The starting design was a 121-residue nanobody, modelled against a HicA-like toxin from an unclassified Woodruffvirus, or possibly one domain of that toxin. All structures and outcomes here were computed, so the labels reflect predicted interfaces and not measured affinities.

Target sequence: MMAGLRKDVDRILKRLEADYDCTVRSTGKDHWRVTRPGHQPITMSRTPSDQRVLRNIEADVRKYLGIDLKKRG

Starting nanobody, numbered sequentially and not by an antibody scheme: QVQLVESGGGSVQAGGSLRLSCAASGVTGEIDYMGWFRQAPGKQREFVAAIRWKKGKTYYADSVKGRFTITRDNAKNTMYLQMDSLKPEDTAVYYCNALIWPNDYDVELYWGQGTQVTVSS

Predicted structure:
């Protein structure tokens, strides 16, 4: 379960970097910081504990980076 | 303490040009990007342009592409916005911002106080 959530976070980060020109920087052992030009930065856990973390990531990405991860384009 | 100071605002006729500047002082660490936003009376603040500080990659709102050019001078920690072919709908207060990494793990977003741009028909 936690390995699957970690893979989901990695997939999100890959998509943000590849498709939206986000910068991802590690902030110590346990967090990613994600920046997008013209937007507030967000922080993601590197080791999400449950599915609620993924929903919170999607909400933060939408609210602060202006990216709807549930949309395909 | 970081301060951002905009300058270059003013009044111009439609079709004219203006050049805005935003000087950052008190920066310790690394600038991630600097950008321009604008807000017309009664409207929400909207993105205009941004530039990644190290790489120089630029980003533009669709409404300004081809008319506005963002540039930077790394030595002066100063960003510029050349605004050509100005239209009345470009009338707004223009704000600069900067996302700055004071160290490898903290990041802060700073805003200037704004400069007025007025474009007359």
């Amino acid at each position: 379960m936690m390995a699957g959530l970690r893979k989901d976070v990695d997939r999100i980060l890959k998509r943000l970097e590849a498709d939206y020109d986000c910068t991802v920087r590690s902030t110590g052992k346990d967090h990613w910081r994600v920046t997008r030009p013209g937007h507030q930065p967000i922080t993601m856990s590197r080791t999400p504990s449950d599915q609620r973390v993924l929903r919170n990531i999607e909400a933060d990405v939408r609210k602060y980076l202006g990216i709807d991860l549930k949309k395909r384009g | 303490q970081v301060q951002l100071v905009e300058s270059g605002g003013g009044s111009v006729q439609a079709g004219g040009s203006l050049r805005l500047s935003c000087a950052a002082s008190g920066v310790t660490g690394e600038i991630d990007y600097m950008g321009w936003f604008r807000q017309a009376p009664g409207k929400q603040r909207e993105f205009v342009a941004a530039i990644r500080w190290k790489k120089g990659k630029t980003y533009y709102a669709d409404s300004v592409k081809g008319r506005f050019t963002i540039t930077r001078d790394n030595a002066k920690n100063t960003m510029y916005l050349q605004m050509d072919s100005l239209k009345p709908e470009d009338t707004a207060v223009y704000y600069c911002n900067a996302l700055i990494w004071p160290n490898d793990y903290d990041v802060e977003l700073y805003w200037g106080q704004g400069t007025q741009v007025t474009v007359s028909s």

The binder lay across the target's strands and neighbouring loops. On the strands, CDR1 residues E30 and D32 formed a salt bridge with R25 and a hydrogen bond to T35, respectively, while CDR3 covered R25, T27, R33 and T35 and reached the loop residues Q40 and P41. CDR2 faced target D21, T23 and P37. Binder Y33 lay along target R36 to H39, and the framework residues F37 and F47 rested on target G38.

Swapped into the starting design, the E30H mutation was predicted to impair binding. Binder E30, in CDR1, had paired with target R25, and the mutant could not be placed reliably. Histidine carries no negative charge, so losing that salt bridge was the likely cause. The starting design remained the running best.

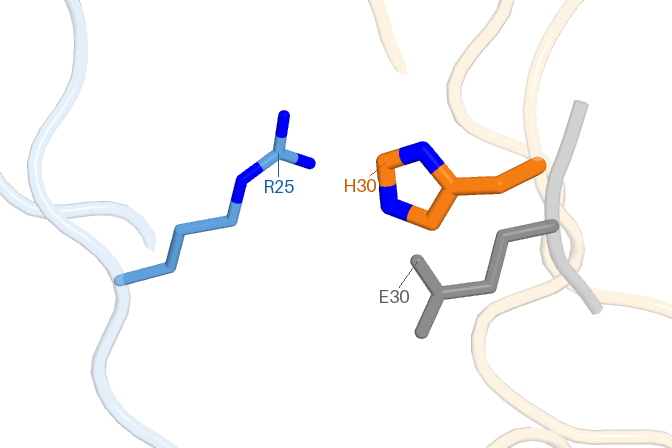
E30H beside target R25, with the old side chain in gray, the new one in orange and the target in blue. Dashes in these pictures mark polar contacts in a single prediction; a bond that most other predictions lack is treated as absent in the text.

The status of K57H, L99W, V107P and L109I together was diminished predicted affinity versus the running best. In CDR2, K57 had formed a salt bridge with target D21. In CDR3, L99 had rested on T35 and P41, V107 on R33 and P41, and L109 on Q40. No dependable complex emerged. Tryptophan's bulk or proline's backbone constraint may have disturbed CDR3, but the mutations could not be separated, and all were dropped.

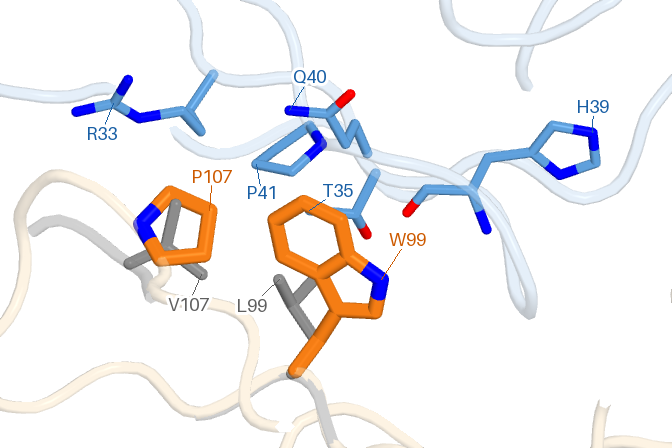
V107P and L99W, laid onto the earlier pose, with target R33, T35, H39, Q40 and P41.

Scoring of D104P placed it about level with the running best in predicted binding. This CDR3 aspartate had only grazed target R25 and S26, and proline grazed S26 alone. There was apparently little to lose, and the mutation was not kept.

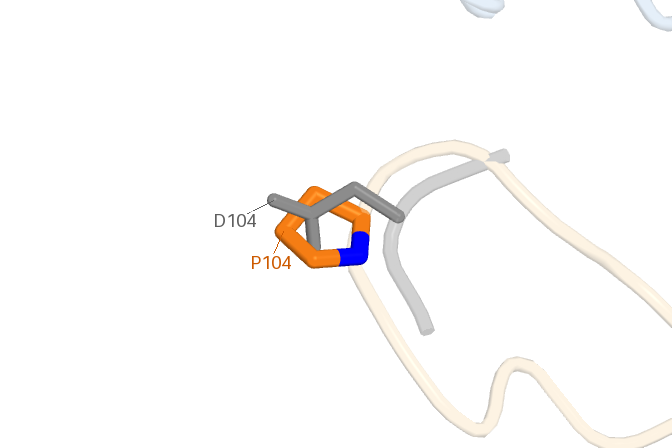
D104P, with no target residue close enough to draw.

W101V greatly weakened predicted binding. The CDR3 tryptophan had lain against target R25 and R33, and with valine the binding mode became uncertain. A broad indole ring suits the long arms and flat charged ends of arginines, which valine was probably too small to cover. W101 stayed.

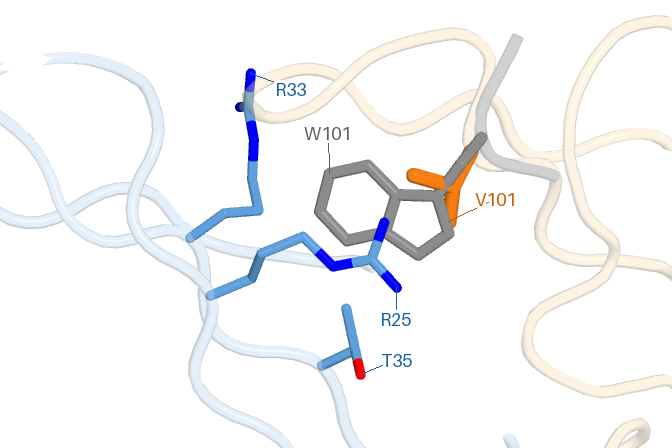
W101V, laid onto the earlier pose, with target R25, R33 and T35.

With L99V and D104Y, both in CDR3, the binder likely ranked above the running best. V99 kept leucine's contacts with target T35 and P41. Y104 lay against R25 and made a backbone hydrogen bond to it, where aspartate had hardly reached. Elsewhere, binder W101 extended to T23, D106 formed a salt bridge with R33, and Y33 bonded to the R36 backbone. Contacts from Y33 to G38, Y59 to D21 and L109 to Q40 lapsed. Better coverage of R25 was a plausible benefit, although neither mutation was isolated. The pair became the running best.

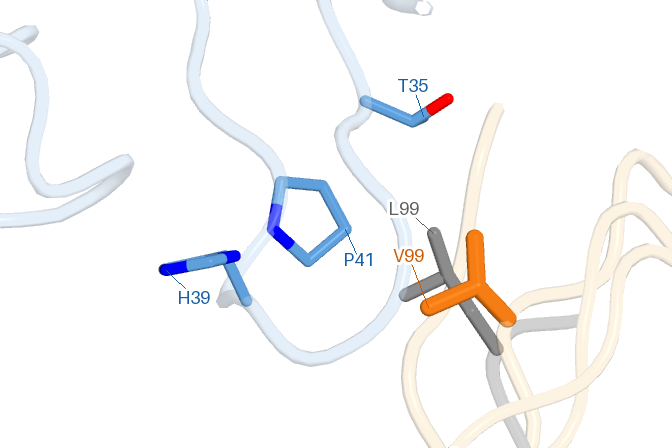
L99V with target T35, H39 and P41.

The computed effect of Y105R and L109Q on binding, judged against the running best, was neutral. In CDR3, Y105 had touched target S26 and T27 and made a backbone hydrogen bond to R33, whereas arginine kept only the T27 contact. Q109 met P41 as leucine had. Both positions seemed to tolerate polar side chains, but the pair was not adopted.

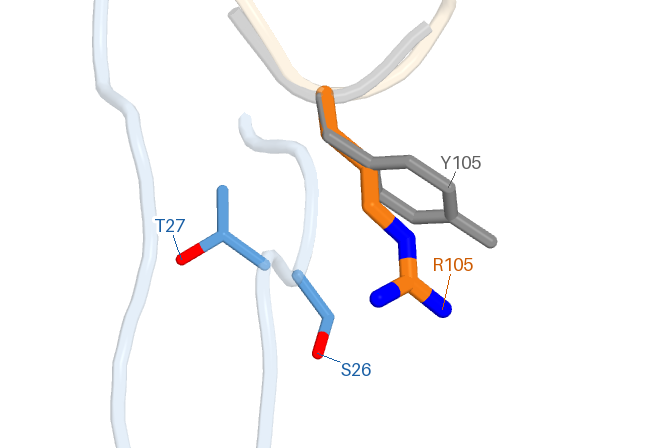
Y105R with target S26 and T27.

Swapped into the running best, Y33K, R52I, Y104V and D106N were predicted to impair binding severely. Binder Y33 had lined the target's R36 to H39 stretch, and R52 had bonded to D21 and T23 while lying on P37. Y104 had covered R25, and D106 had paired with R33. The mutant had no trustworthy pose. With side chains replaced across all three CDRs, no single cause could be assigned, and the set was discarded.

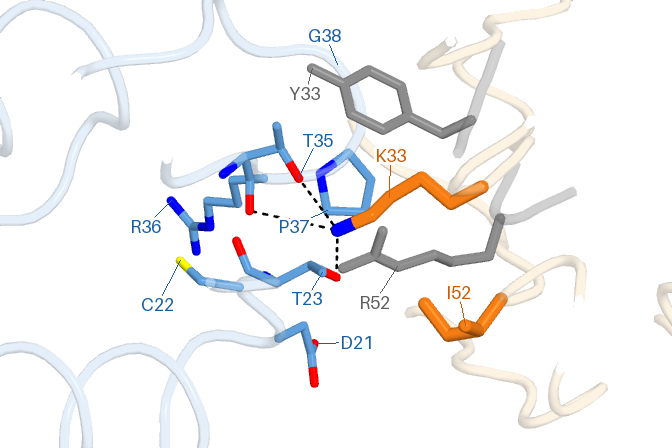
Y33K and R52I with target D21, T23, T35 and the R36 to G38 stretch.

The status of R52L with Y105L was lower predicted affinity than the running best. In CDR2, L52 still touched target P37 but lost arginine's salt bridge with D21 and its hydrogen bonds to T23 and the D21 backbone. L105 kept the T27 contact and the backbone bond to R33, losing S26, and binder Y59 regained its packing against D21. Since position 105 had already tolerated a replacement, the loss of R52's polar bonds was the likelier cause. Neither mutation was kept.

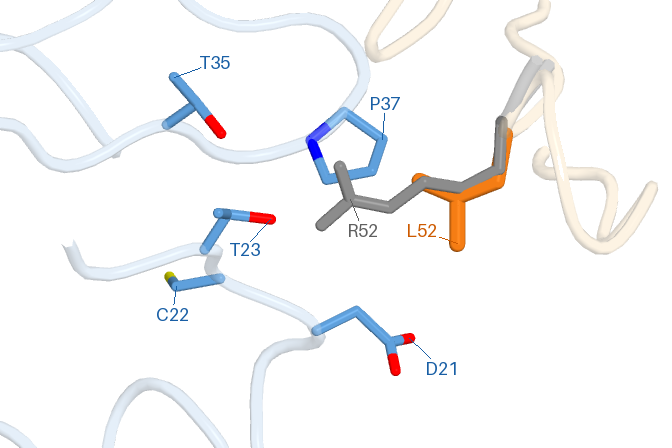
R52L with target D21, C22, T23, T35 and P37.

Scoring of W101Y with V107Y placed predicted binding far below the running best. In CDR3, W101 had spanned target T23, R25, R33 and T35, and V107 had sat against R33 and P41. The mutant could not be positioned with confidence. A smaller ring at 101 may have covered too little, or a larger side chain at 107 may have crowded the interface. Both were rejected.

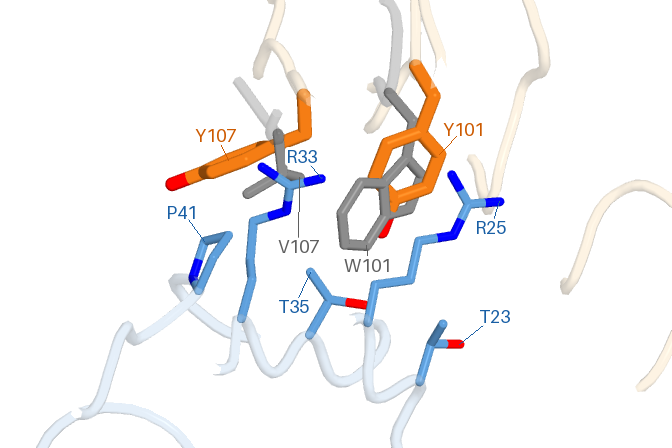
W101Y and V107Y with target T23, R25, R33, T35 and P41.

D32E with V99L sharply weakened predicted binding. Binder D32 had hydrogen-bonded to target T35, and V99 had touched T35 and P41. No reliable arrangement was found for the mutant. Each side chain grew by one carbon beside the same threonine, which suggested crowding. Leucine had been accommodated in the starting design, however, so any crowding probably depended on its neighbours. The running best stood.

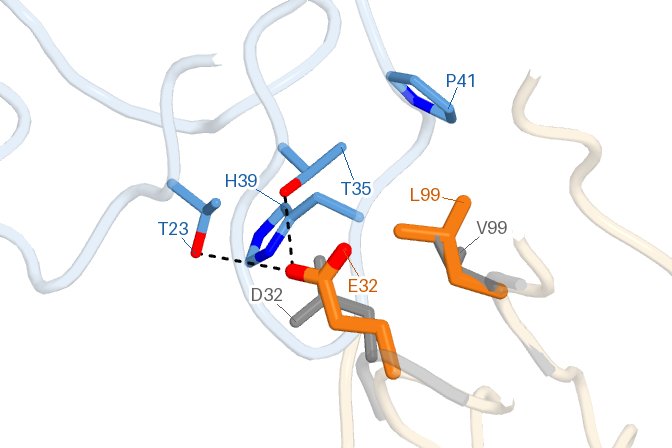
D32E and V99L with target T23, T35, H39 and P41.

With Y33H, Y59R, V99L and V107L, the binder likely ranked far below the running best. Binder Y33 and Y59 had both met target P37, with Y59 also hydrogen-bonding to D21, while V99 and V107 had shared P41. The model gave no convincing complex. Enlarging both valines may have overfilled the space by P41, though the tyrosine replacements could also have contributed. None was retained.

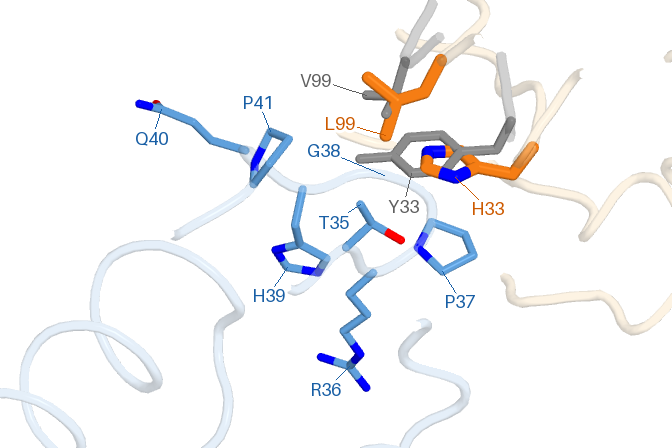
Y33H and V99L with the target stretch from T35 to P41.

The predicted effect of G56A on binding, relative to the running best, was neutral. This CDR2 position made no lasting contact with the target as either glycine or alanine, so the added methyl group apparently had nothing to engage. G56 stayed.

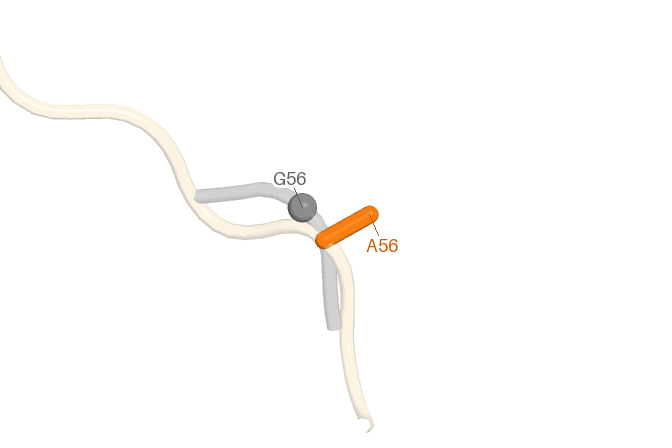
G56A, with no target residue near enough to be shown.

Introduced into the running best, R52I and W101E were predicted to impair binding heavily. They removed the arginine that bonded to target D21 and T23 and the tryptophan that covered the strands, leaving the pose unresolved. Glutamate might seem a good partner for target R25 and R33, but in this pairing it did not rescue the interface. Both mutations were dropped.

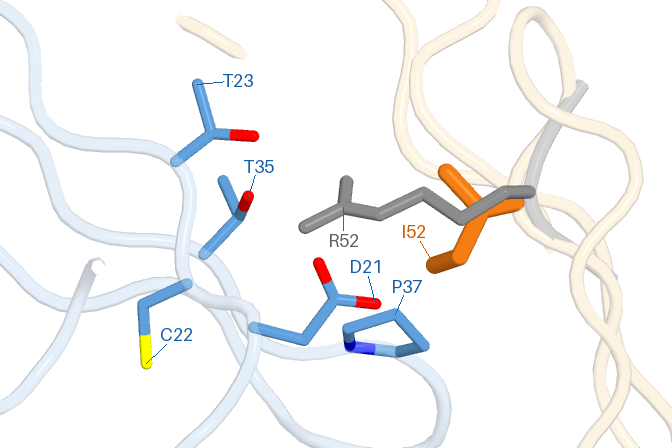
R52I, laid onto the earlier pose, with target D21, C22, T23, T35 and P37.

The status of Y33S was improved predicted affinity over the running best. The CDR1 tyrosine had lain on target R36 and P37 and hydrogen-bonded to the backbones of R36 and H39. Serine touched only P37. However, binder D32 now rested on T35, Y59 on D21 and L109 on Q40. The small side chain may have let the surrounding residues settle closer, outweighing its own lost contacts. This mutant became the running best.

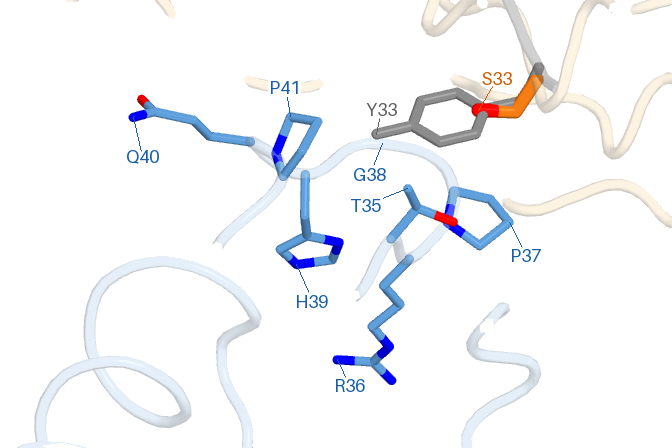
Y33S with the target stretch from T35 to P41.

Scoring of L109Q placed it roughly level with the running best in predicted binding. Glutamine, late in CDR3, kept the contact with target P41 and gave up Q40. The Q40 contact therefore seemed to matter little, and the running best was unchanged.

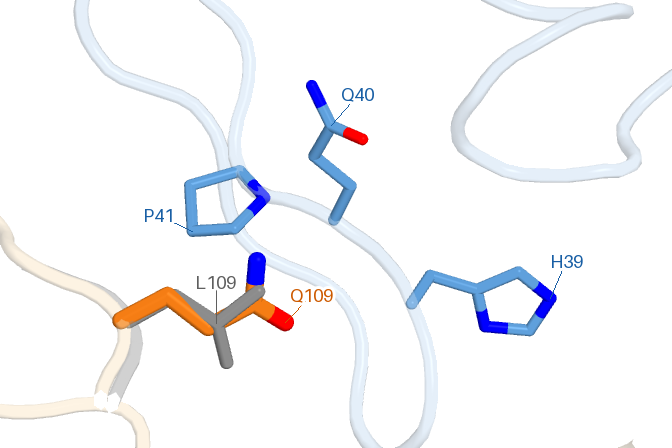
L109Q with target H39, Q40 and P41.

D32E, K55R, Y59W and Y104I together weakened predicted binding. E32 kept its hold on target T35 but lost aspartate's hydrogen bond to T23, and I104 left R25 without tyrosine's cover. W59 reproduced the contacts with D21 and P37, while position 55 remained clear of the target. Binder K57 gained a salt bridge with D21 as R52 lost its own, N97 engaged G38 as F47 left it, and V99 came off P41. The losses at 32 and 104 were plausible causes, though neither was isolated here. The set was not kept.

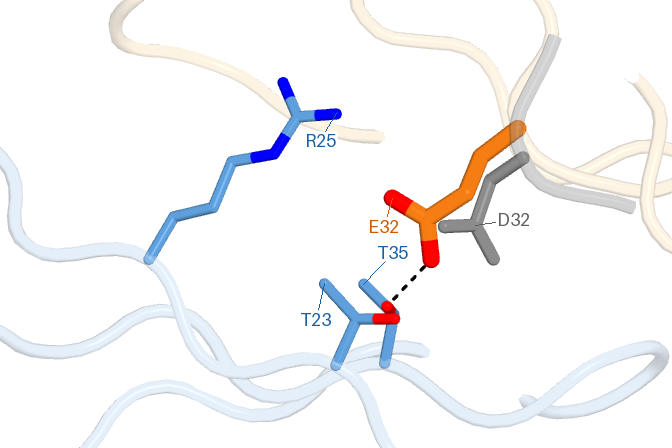
D32E with target T23, R25 and T35.

With Y104Q, the binder likely ranked below the running best. Tyrosine had lain against target R25, whereas glutamine only brushed R25 and S26. Binder D32 also lost its bond to T23 and its packing on T35. F47 shifted from G38 to H39, and new bonds from S33 and N97 to the G38 backbone did not compensate. This single mutation supported the value of a tyrosine ring against R25, and Y104 stayed.

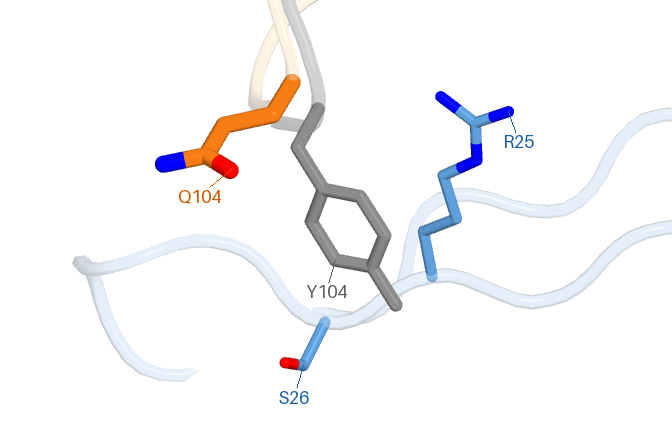
Y104Q with target R25 and S26.

The computed effect of K54S, Y105R, D106N and L109Q on binding was an improvement over the running best. Position 54, in CDR2, had no persistent target contact before or after. R105 kept T27 but lost the backbone bond to R33, N106 only skimmed R33 where aspartate had formed a salt bridge, and Q109 kept P41 but not Q40. Binder V107 took over a contact with T35 from V99. These contacts did not explain the gain. Y105R with L109Q had been neutral earlier, which pointed tentatively to K54S, D106N or the combination in its new context. All four were carried forward.

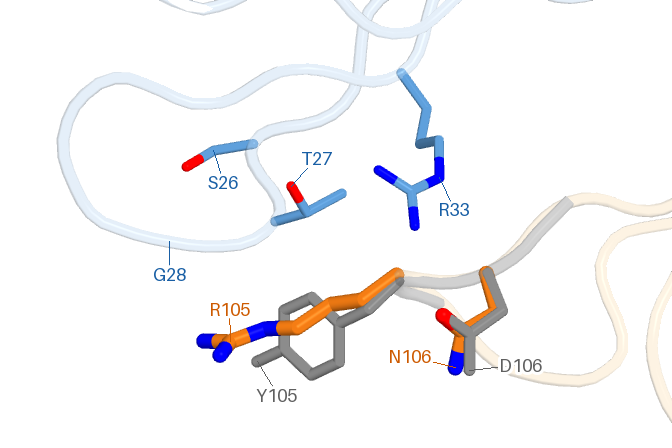
Y105R and D106N with target S26, T27, G28 and R33.

Swapped into the running best, E30D, Y59K, Y104H and R105I were predicted to impair binding greatly. Binder E30 and Y104 had both engaged target R25, Y59 had met D21 and P37, and R105 had touched T27. The mutant could not be placed with any certainty. Shortening the acid and shrinking the ring may have loosened the hold on R25, but the other mutations could not be excluded. The running best stood.

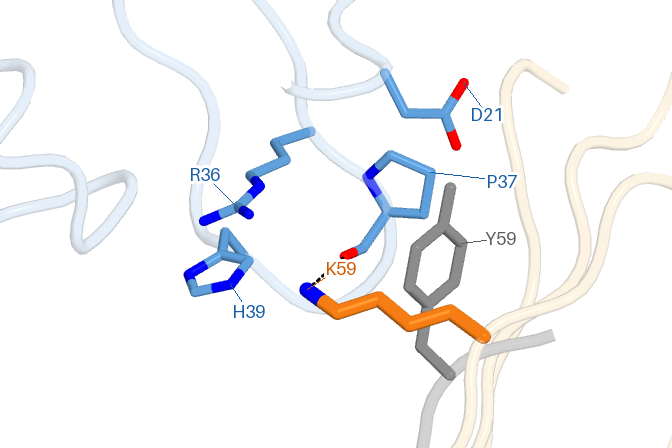
Y59K with target D21, R36, P37 and H39.

The best design overall carried Y33S, K54S, L99V, D104Y, Y105R, D106N and L109Q. Its predicted binding ranked far above that of the start, and its modelled interface was moderately confident.

Final sequence: QVQLVESGGGSVQAGGSLRLSCAASGVTGEIDSMGWFRQAPGKQREFVAAIRWSKGKTYYADSVKGRFTITRDNAKNTMYLQMDSLKPEDTAVYYCNAVIWPNYRNVEQYWGQGTQVTVSS

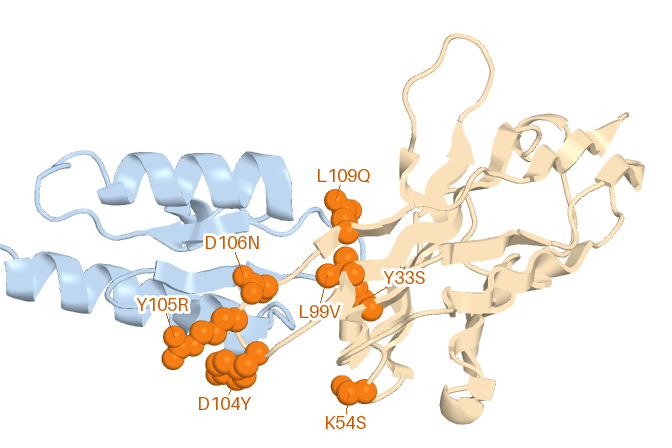
The final complex, with the target in pale blue, the binder in pale orange and the side chains that differ from the start as orange spheres.

The predictions favored a binder that covered the target's strand arginines with aromatic rings: W101 across T23, R25, R33 and T35, and Y104 against R25, with E30 supplying a counter-charge. Single mutations supported each of these positions. Evidence from combined mutations also favored R52 for its polar bonds to target D21 and T23, the short acid D32 beside T23 and T35, and compact valines at 99 and 107 against P41. At target P37 and G38, a small serine at binder position 33 was preferred to tyrosine, with A50, Y59, F37 and F47 providing the surrounding packing. Positions 105 and 109 accepted polar residues, and the salt bridge from 106 appeared dispensable. The changes to avoid, on these predictions, were shrinking W101, removing the ring at 104 or the charge at 30, making 52 hydrophobic and, less certainly, adding bulk beside target T35 and P41.